The target was thymidylate kinase from Actinomycetes.

Target sequence: MSETVPAIPTQTRLEPESRGLFISFEGGEAVGKSTQIAALTRKFESLGRNVVLTREPGGTDPFGVQVRQLVQHGVDLNPKAEALLYAADRSYHVATKIRPALAAGSVVITDRYLDSSVAYQGGGRDLGNDVYDLSLWATNGLLPDVTILLDADPVQALARREGATDRIEAEPLAFHQAVRSRYLQLAKENPQRFVVIDATGDIQTVSEQIWQAISEKAAALLSATEPGGGTR

Starting nanobody, numbered sequentially along the chain: QVQLQESGGGLVQAGGSLRLSCAASGRTGRIWSMAWFRQTPGKEREFVAAIRLNKGKTLYADSVKGRLTISRGNAKNTVSLQMNVLKPDDTAVYYCAALWVTMFTSEFYWGQGTQVTVSS

This is the structural model for those sequences.
């Protein structure tokens, strides 16, 4: 008498807890992105997740570092050439670092991604929506699962920067307000992945709001996956 | 990254006019806007006017509205400050500035300044 056997049992589908999760942080200058990224990293690590931290431009070495140097110290580029350079950095970053990390089940947290190009180059440099389409092409359509937009009034955000308030003038604020407006428009157009967080609160309160938003979005992503060993 | 050269300063009688000019060189493709500031001895540098290079939108300090006009110059990456009905209180060193931006940073560059002296 055979004691068992399905010739091939229905496999338990483990959704690895390590299913890759791609998170981007966006926002203007001085909104506290690095502080909040560090807090979120500690939270994921306390839950046993491997975290890959990266940034744009310059998320890869040597290529991304070289691109960052070209932007800071290279020849003067026309706006389209500059946009293409950022897209090249992004294409390589996605292909060689982000996608492999996601495939390995890591949480990837990037400080800036394609939305920065849209906000800074499209909103502040007048390149329009072509920058968004370029980035989708360059990355084969990779978007973050969650985009955390840290939003703050540039007056409040810049006033926190080392106390150089005697140089905060209306003209630099106009640039930062233009960037902020473009980010808020992006969030309105992409509500499924964007979460807008008021970054003017204390560090702990902002960190808690970010975690709540990630937990809600991650739950939705997990519900799209076929259940593993819970199915019988 | 950006060098700024002011010109047009000098001595002028009260009620007179003066036109300052500033030309940017170097990495000018990322200049978002150019501006004028002024400083009298013992005081902090004061915003005067700014203009966005690609759109032409202007911004003025309340203290100079109606008398000073910023505009783009004839040459690329050049701005002018037309100063009319000058008063002794307009005596200052006038500085040109440029806001230079990338995807991840902004930097503010200064010229060396040009003296404007308004005699009574």

All structures and outcomes here were computed, and none was confirmed by experiment.

## Round 1: R27F and M103T

Changing the binder with R27F in CDR1 and M103T in CDR3 was predicted to impair binding. R27 had hydrogen-bonded to the target backbone at V71, Q72 and G74, which a phenylalanine side chain cannot do. M103 had reached among target residues including P57, Y86 and S116, perhaps too far for threonine. The variant could not be placed reliably, so neither explanation could be checked, and the starting design stayed.

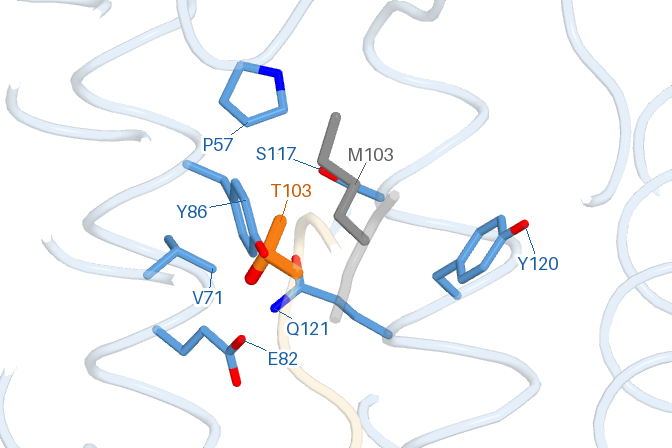
M103T, laid onto the earlier design's pose near target P57, Y86 and Y120, with the old side chain gray, the new one orange and target residues blue. In every panel, a dashed line is a polar contact in that particular model; the text goes by what most predictions agree on, which may be fewer bonds.

## Round 2: G29P and T102S

Computed binding went down with G29P in CDR1 and T102S in CDR3, and both were dropped. The backbone of G29 had hydrogen-bonded to target D76, while T102 had rested against target V71. Proline restricts the backbone and lacks an amide hydrogen, and serine lacks threonine's methyl group. Either could have mattered, but no trustworthy complex emerged.

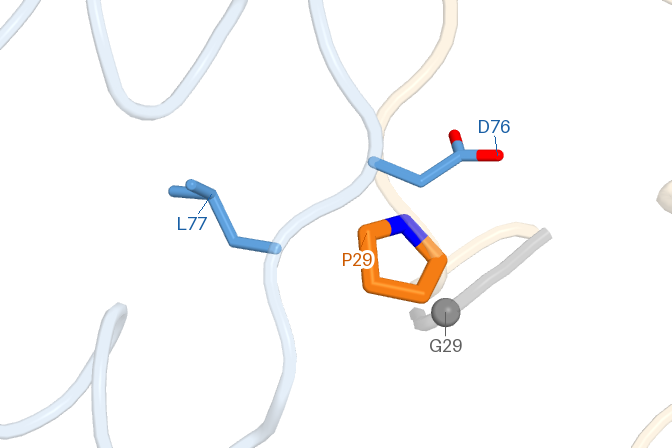
G29P beside target D76 and L77.

## Round 3: R27K and R30K

The CDR1 changes R27K and R30K were predicted to impair binding and were not kept. Both arginines had donated hydrogen bonds to the target backbone, and R30 had also formed a salt bridge with target E82. Lysine preserves the charge, so arginine's broad hydrogen-bonding tip may have mattered at one position or both. The variant's placement was uncertain.

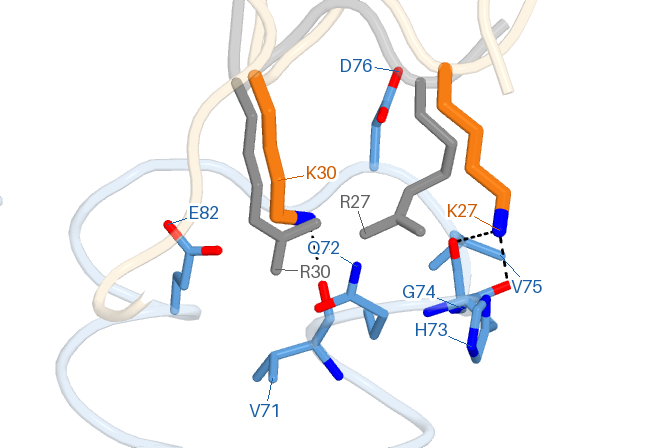
R27K and R30K with target V71 through D76 and E82.

## Round 4: W32F and F104L

With W32F in CDR1 and F104L in CDR3, computed binding fell below that of the starting design. W32 had covered target A174 and F175 and hydrogen-bonded to the backbone of target G124; F104 had lain against target P57, R68, V71 and Q72. Both replacements were smaller, but without a dependable structure the loss could not be assigned to either.

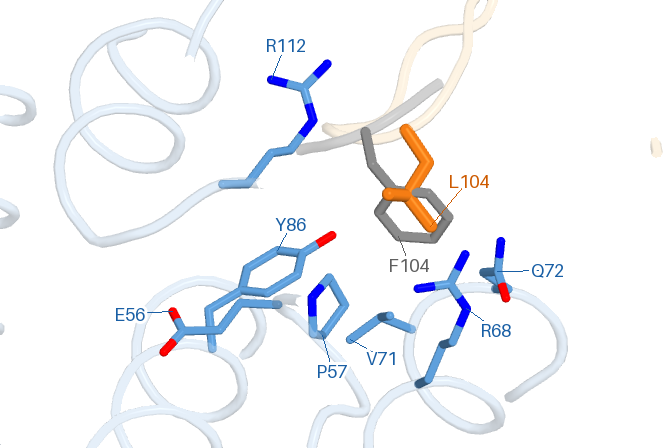
F104L near target P57, R68, V71 and Q72.

## Round 5: S33T and F104P

Pairing S33T in CDR1 with F104P in CDR3 was predicted to impair binding, so neither was retained. S33 had hydrogen-bonded to target E171, and threonine adds bulk beside that hydroxyl. Proline removed the aromatic ring at binder position 104 and may have bent the loop. The complex was too uncertain to test these ideas.

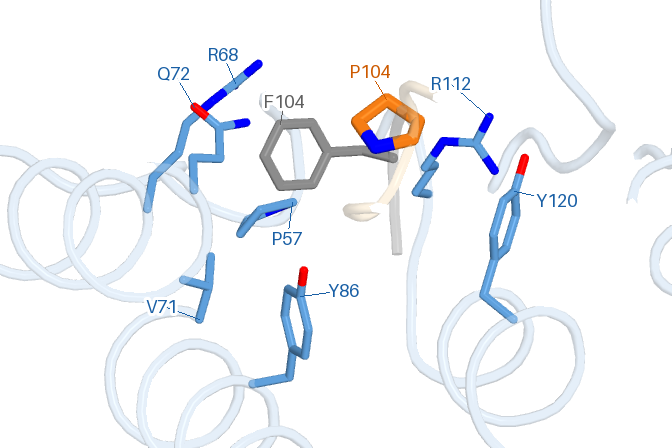
F104P with target P57, R68, Q72 and Y86.

## Round 6: S106Y and E107S

The neighboring CDR3 changes S106Y and E107S sent computed binding down, leaving the starting design in place. S106 had hydrogen-bonded to target E29 through both backbone and side chain, whereas E107 had only grazed target Q72. Tyrosine may have been too large for the serine's site, though no reliable arrangement was found.

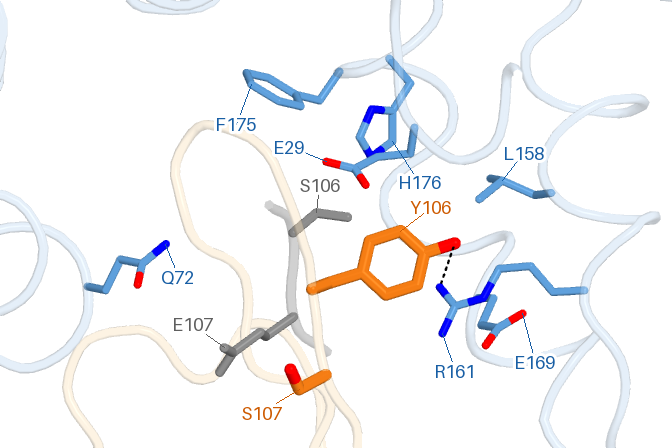
S106Y and E107S near target E29, Q72 and H176.

## Round 7: R30N and F108Y

Together, R30N in CDR1 and F108Y in CDR3 were predicted to improve binding, and both were carried forward. R30 had paired with target E82 but also sat near the positively charged target R125. Neutral N30 hydrogen-bonded to E82 without that repulsion, although it gave up contact with target V71. Y108 stayed against target P172 and added a hydrogen bond to target E171 through its new hydroxyl. Either change could explain the gain.

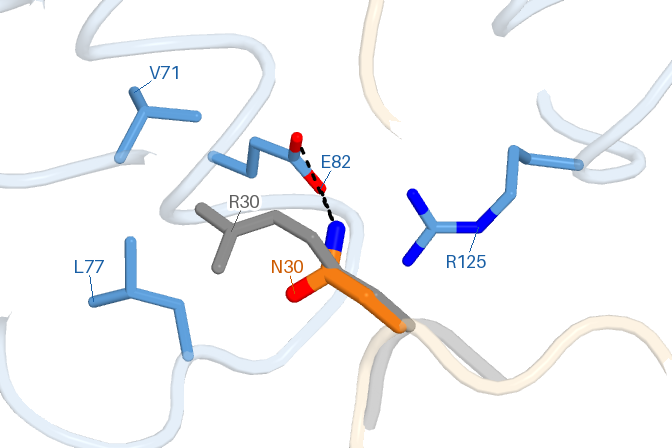
R30N among target V71, L77, E82 and R125.

## Round 8: T28V and L59W

Computed binding went up with T28V in CDR1 and L59W in CDR2, making this the best design so far. Binder position 28 held target D76 through its backbone, a bond that valine preserved. L59 had touched target A170 and E171, while the larger W59 lay against target P172 and A174. The broad ring plausibly covered this surface better, but it was not tested apart from V28.

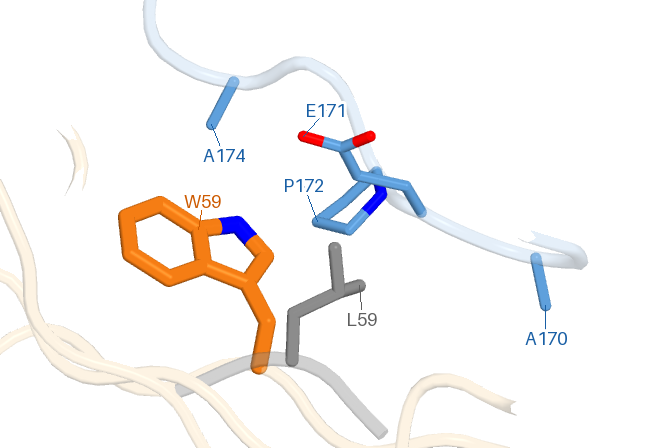
L59W beside target A170, E171, P172 and A174.

## Round 9: T102E and F104K

In CDR3, T102E and F104K were predicted to impair binding severely, and the pair was discarded. E102 gained a hydrogen bond to target Y86, where threonine had made only light contact. K104, however, lost the ring's fit against target P57, R68 and Q72 and merely brushed other residues. Lost nonpolar contact and the cost of partly burying new charges were both plausible causes.

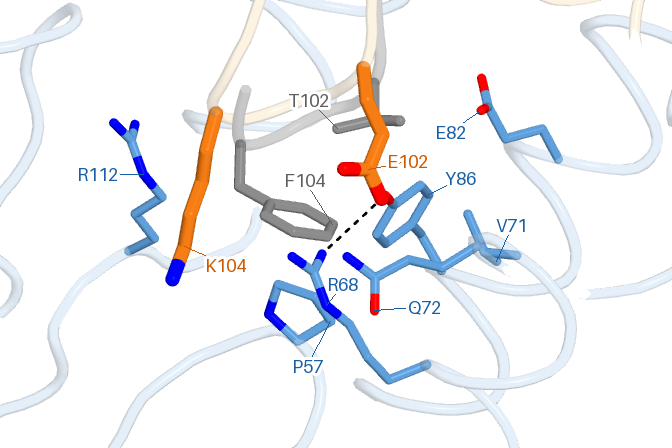
F104K and T102E near target P57, R68, Q72 and Y86.

## Round 10: R27S and W32V

A large drop in computed binding followed R27S and W32V in CDR1, and neither was kept. Serine lost the arginine's hydrogen bonds to the target backbone at V71, Q72, G74 and V75. Valine touched target G123 but no longer covered A174 and F175 or bonded to G124. Shortening both side chains probably loosened separate anchors at once.

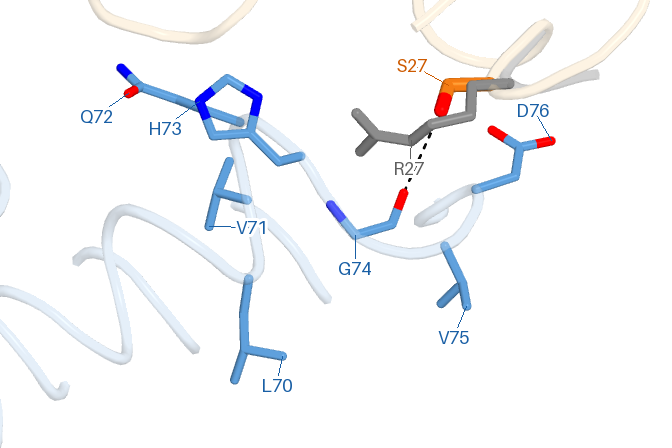
R27S alongside target L70 through D76.

## Round 11: G29Y and N30Q

The adjacent CDR1 changes G29Y and N30Q were predicted to impair binding, so the round 8 design stood. Y29 retained the backbone hydrogen bonds to target D76 and R125 and added contact with target D76, L77 and N78. Q30 still bonded to target E82. These contacts did not explain the decline: touching more of the target was not enough.

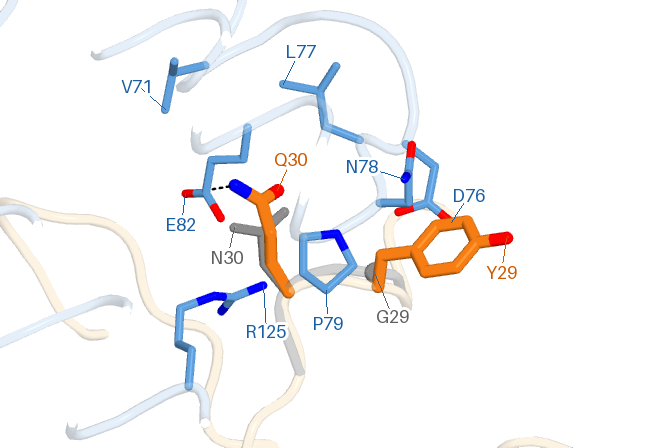
G29Y and N30Q with target D76, L77, N78, E82 and R125.

## Round 12: T102N and F104L

With T102N and F104L in CDR3, computed binding rose, and both joined the best design so far. Where T102 had made only glancing contacts, N102 hydrogen-bonded to the backbone of target V71 and to target Q72. L104 kept the phenylalanine's contacts with target P57, R68 and Q72, so an aromatic ring appeared unnecessary.

The new amide offered a likely, though unisolated, reason for the gain. Leucine's acceptance here also cast suspicion on W32F in round 4, although the surrounding sequence differed.

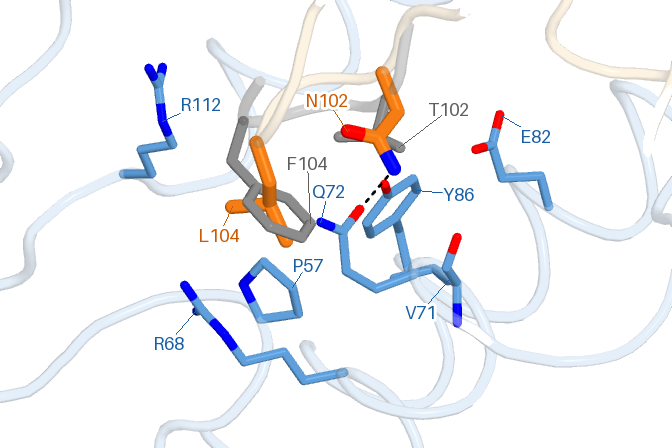
F104L and T102N among target P57, R68, V71 and Q72.

## Round 13: W32M and W59K

W32M in CDR1 and W59K in CDR2 were predicted to impair binding greatly, and both tryptophans stayed. M32 still touched target F175 but lost E171 and A174. K59 found no lasting partner, whereas W59 had covered target A170, E171 and A174 in the best design so far. This helical patch seemed to need broad side chains at one or both positions.

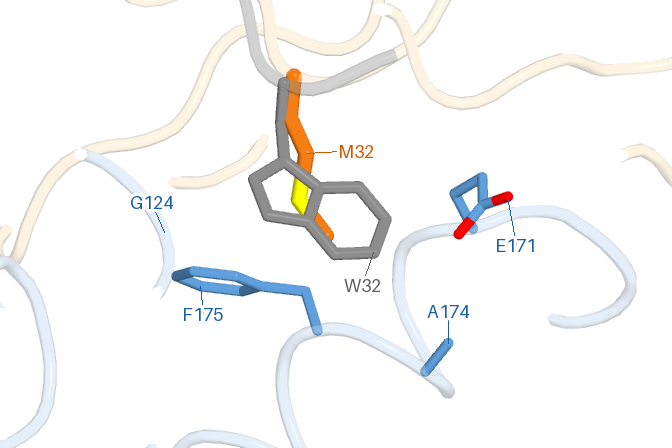
W32M near target G124, E171, A174 and F175.

## Round 14: W59V and Y108K

Computed binding went down sharply when W59V in CDR2 was combined with Y108K in CDR3, and the variant was set aside. V59 lost the tryptophan's hold on the target. K108 exchanged tyrosine's hydrogen bond for salt bridges with target E169 and E171 while staying against target P172. Those charge pairs apparently could not offset the lost aromatic surface.

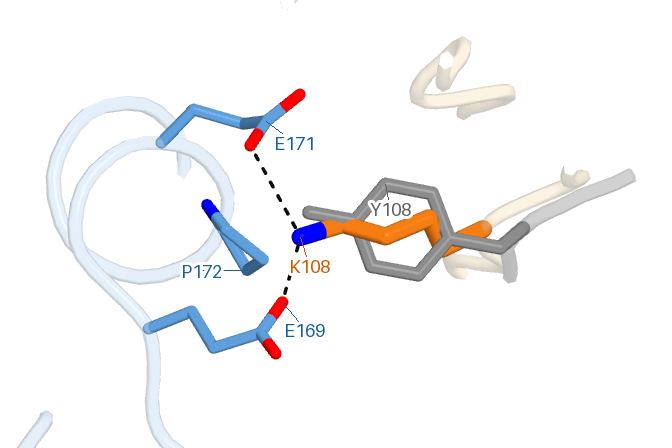
Y108K with target E169, E171 and P172.

## Round 15: A35S and Y108K

Combining A35S in CDR1 with Y108K left computed binding about the same, and the round 12 design remained. Binder position 35 only skimmed target E171 with either side chain, while K108 formed a salt bridge to that glutamate. Lysine therefore seemed an acceptable substitute for tyrosine, which pointed to W59V as the main liability in round 14.

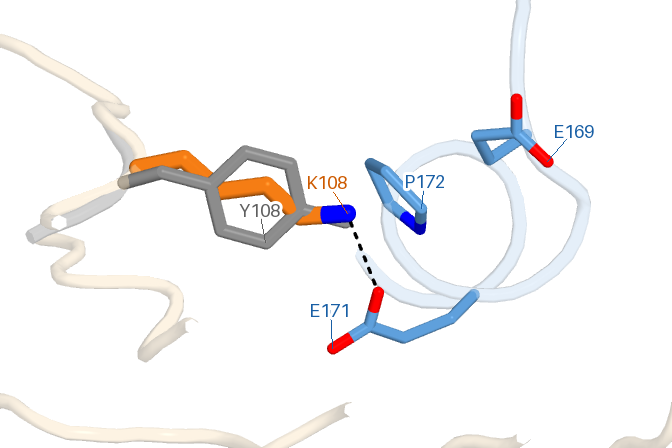
Y108K in this variant, beside target E169, E171 and P172.

## Round 16: K55G and W59L

The CDR2 changes K55G and W59L were predicted to impair binding and were dropped. Glycine lost the lysine's contact with target D126, and the hydrogen bond from binder N54 to D126 also disappeared. L59 only brushed target A170 and E171. This fitted a preference for tryptophan at binder position 59, although K55G could have shared the blame.

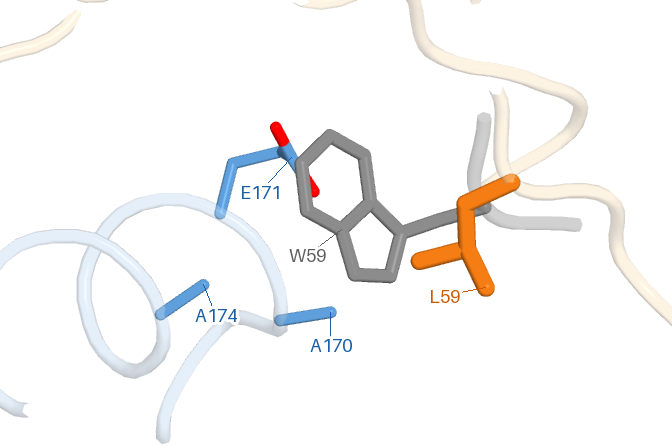
W59L next to target A170, E171 and A174.

## Round 17: N54V and M103I

After N54V in CDR2 and M103I in CDR3, computed binding went down, and neither was adopted. Valine could not replace the asparagine's hydrogen bond to target D126. I103 touched the same target residues as methionine: Y86, R112, S116 and Y120. The missing bond was the more visible explanation, but a poorer fit of branched isoleucine remained possible.

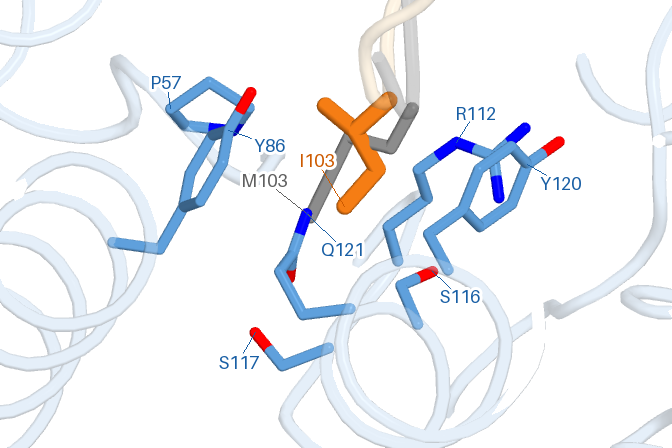
M103I among target Y86, R112, S116 and Y120.

## The resulting design

The overall best design came from round 12 and carried T28V, R30N, L59W, T102N, F104L and F108Y. Its predicted binding was far better than the start's, and its interface was modelled with confidence.

Final sequence: QVQLQESGGGLVQAGGSLRLSCAASGRVGNIWSMAWFRQTPGKEREFVAAIRLNKGKTWYADSVKGRLTISRGNAKNTVSLQMNVLKPDDTAVYYCAALWVNMLTSEYYWGQGTQVTVSS

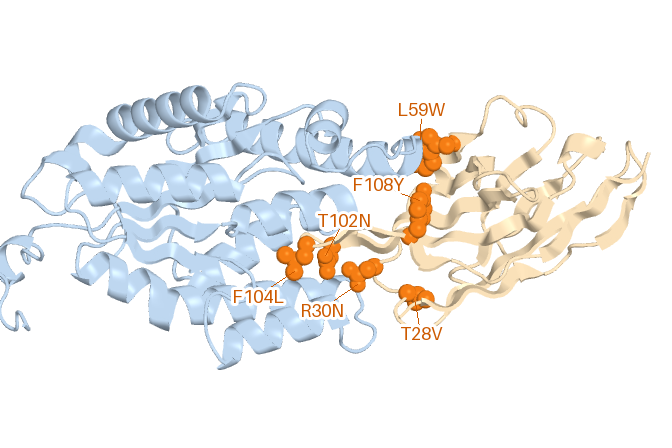
The whole final complex, with the target pale blue, the binder pale orange and side chains that differ from the start as orange spheres.

The predictions favored a binder that covered the target's A170 to F175 surface with tryptophans at positions 32 and 59. They also favored polar partners for target E171: binder S33, and tyrosine or apparently lysine at 108. Along target V71 to D76, the preferred design used the long reach of binder R27 and the backbone of positions 28 and 29. Binder asparagines supplied neutral hydrogen bonds, from 30 to target E82, from 54 to target D126, and from 102 to target V71 and Q72. In CDR3, flexible M103 fitted near target Y86 and Y120, nonpolar leucine or phenylalanine at 104 met target P57, and small S106 bonded to target E29.

Because changes came in pairs, these preferences remained inferences. The predictions argued against shrinking either tryptophan, replacing R27, removing CDR2's contacts with target D126, putting proline at binder position 29 or 104, or charging positions 102 and 104 together.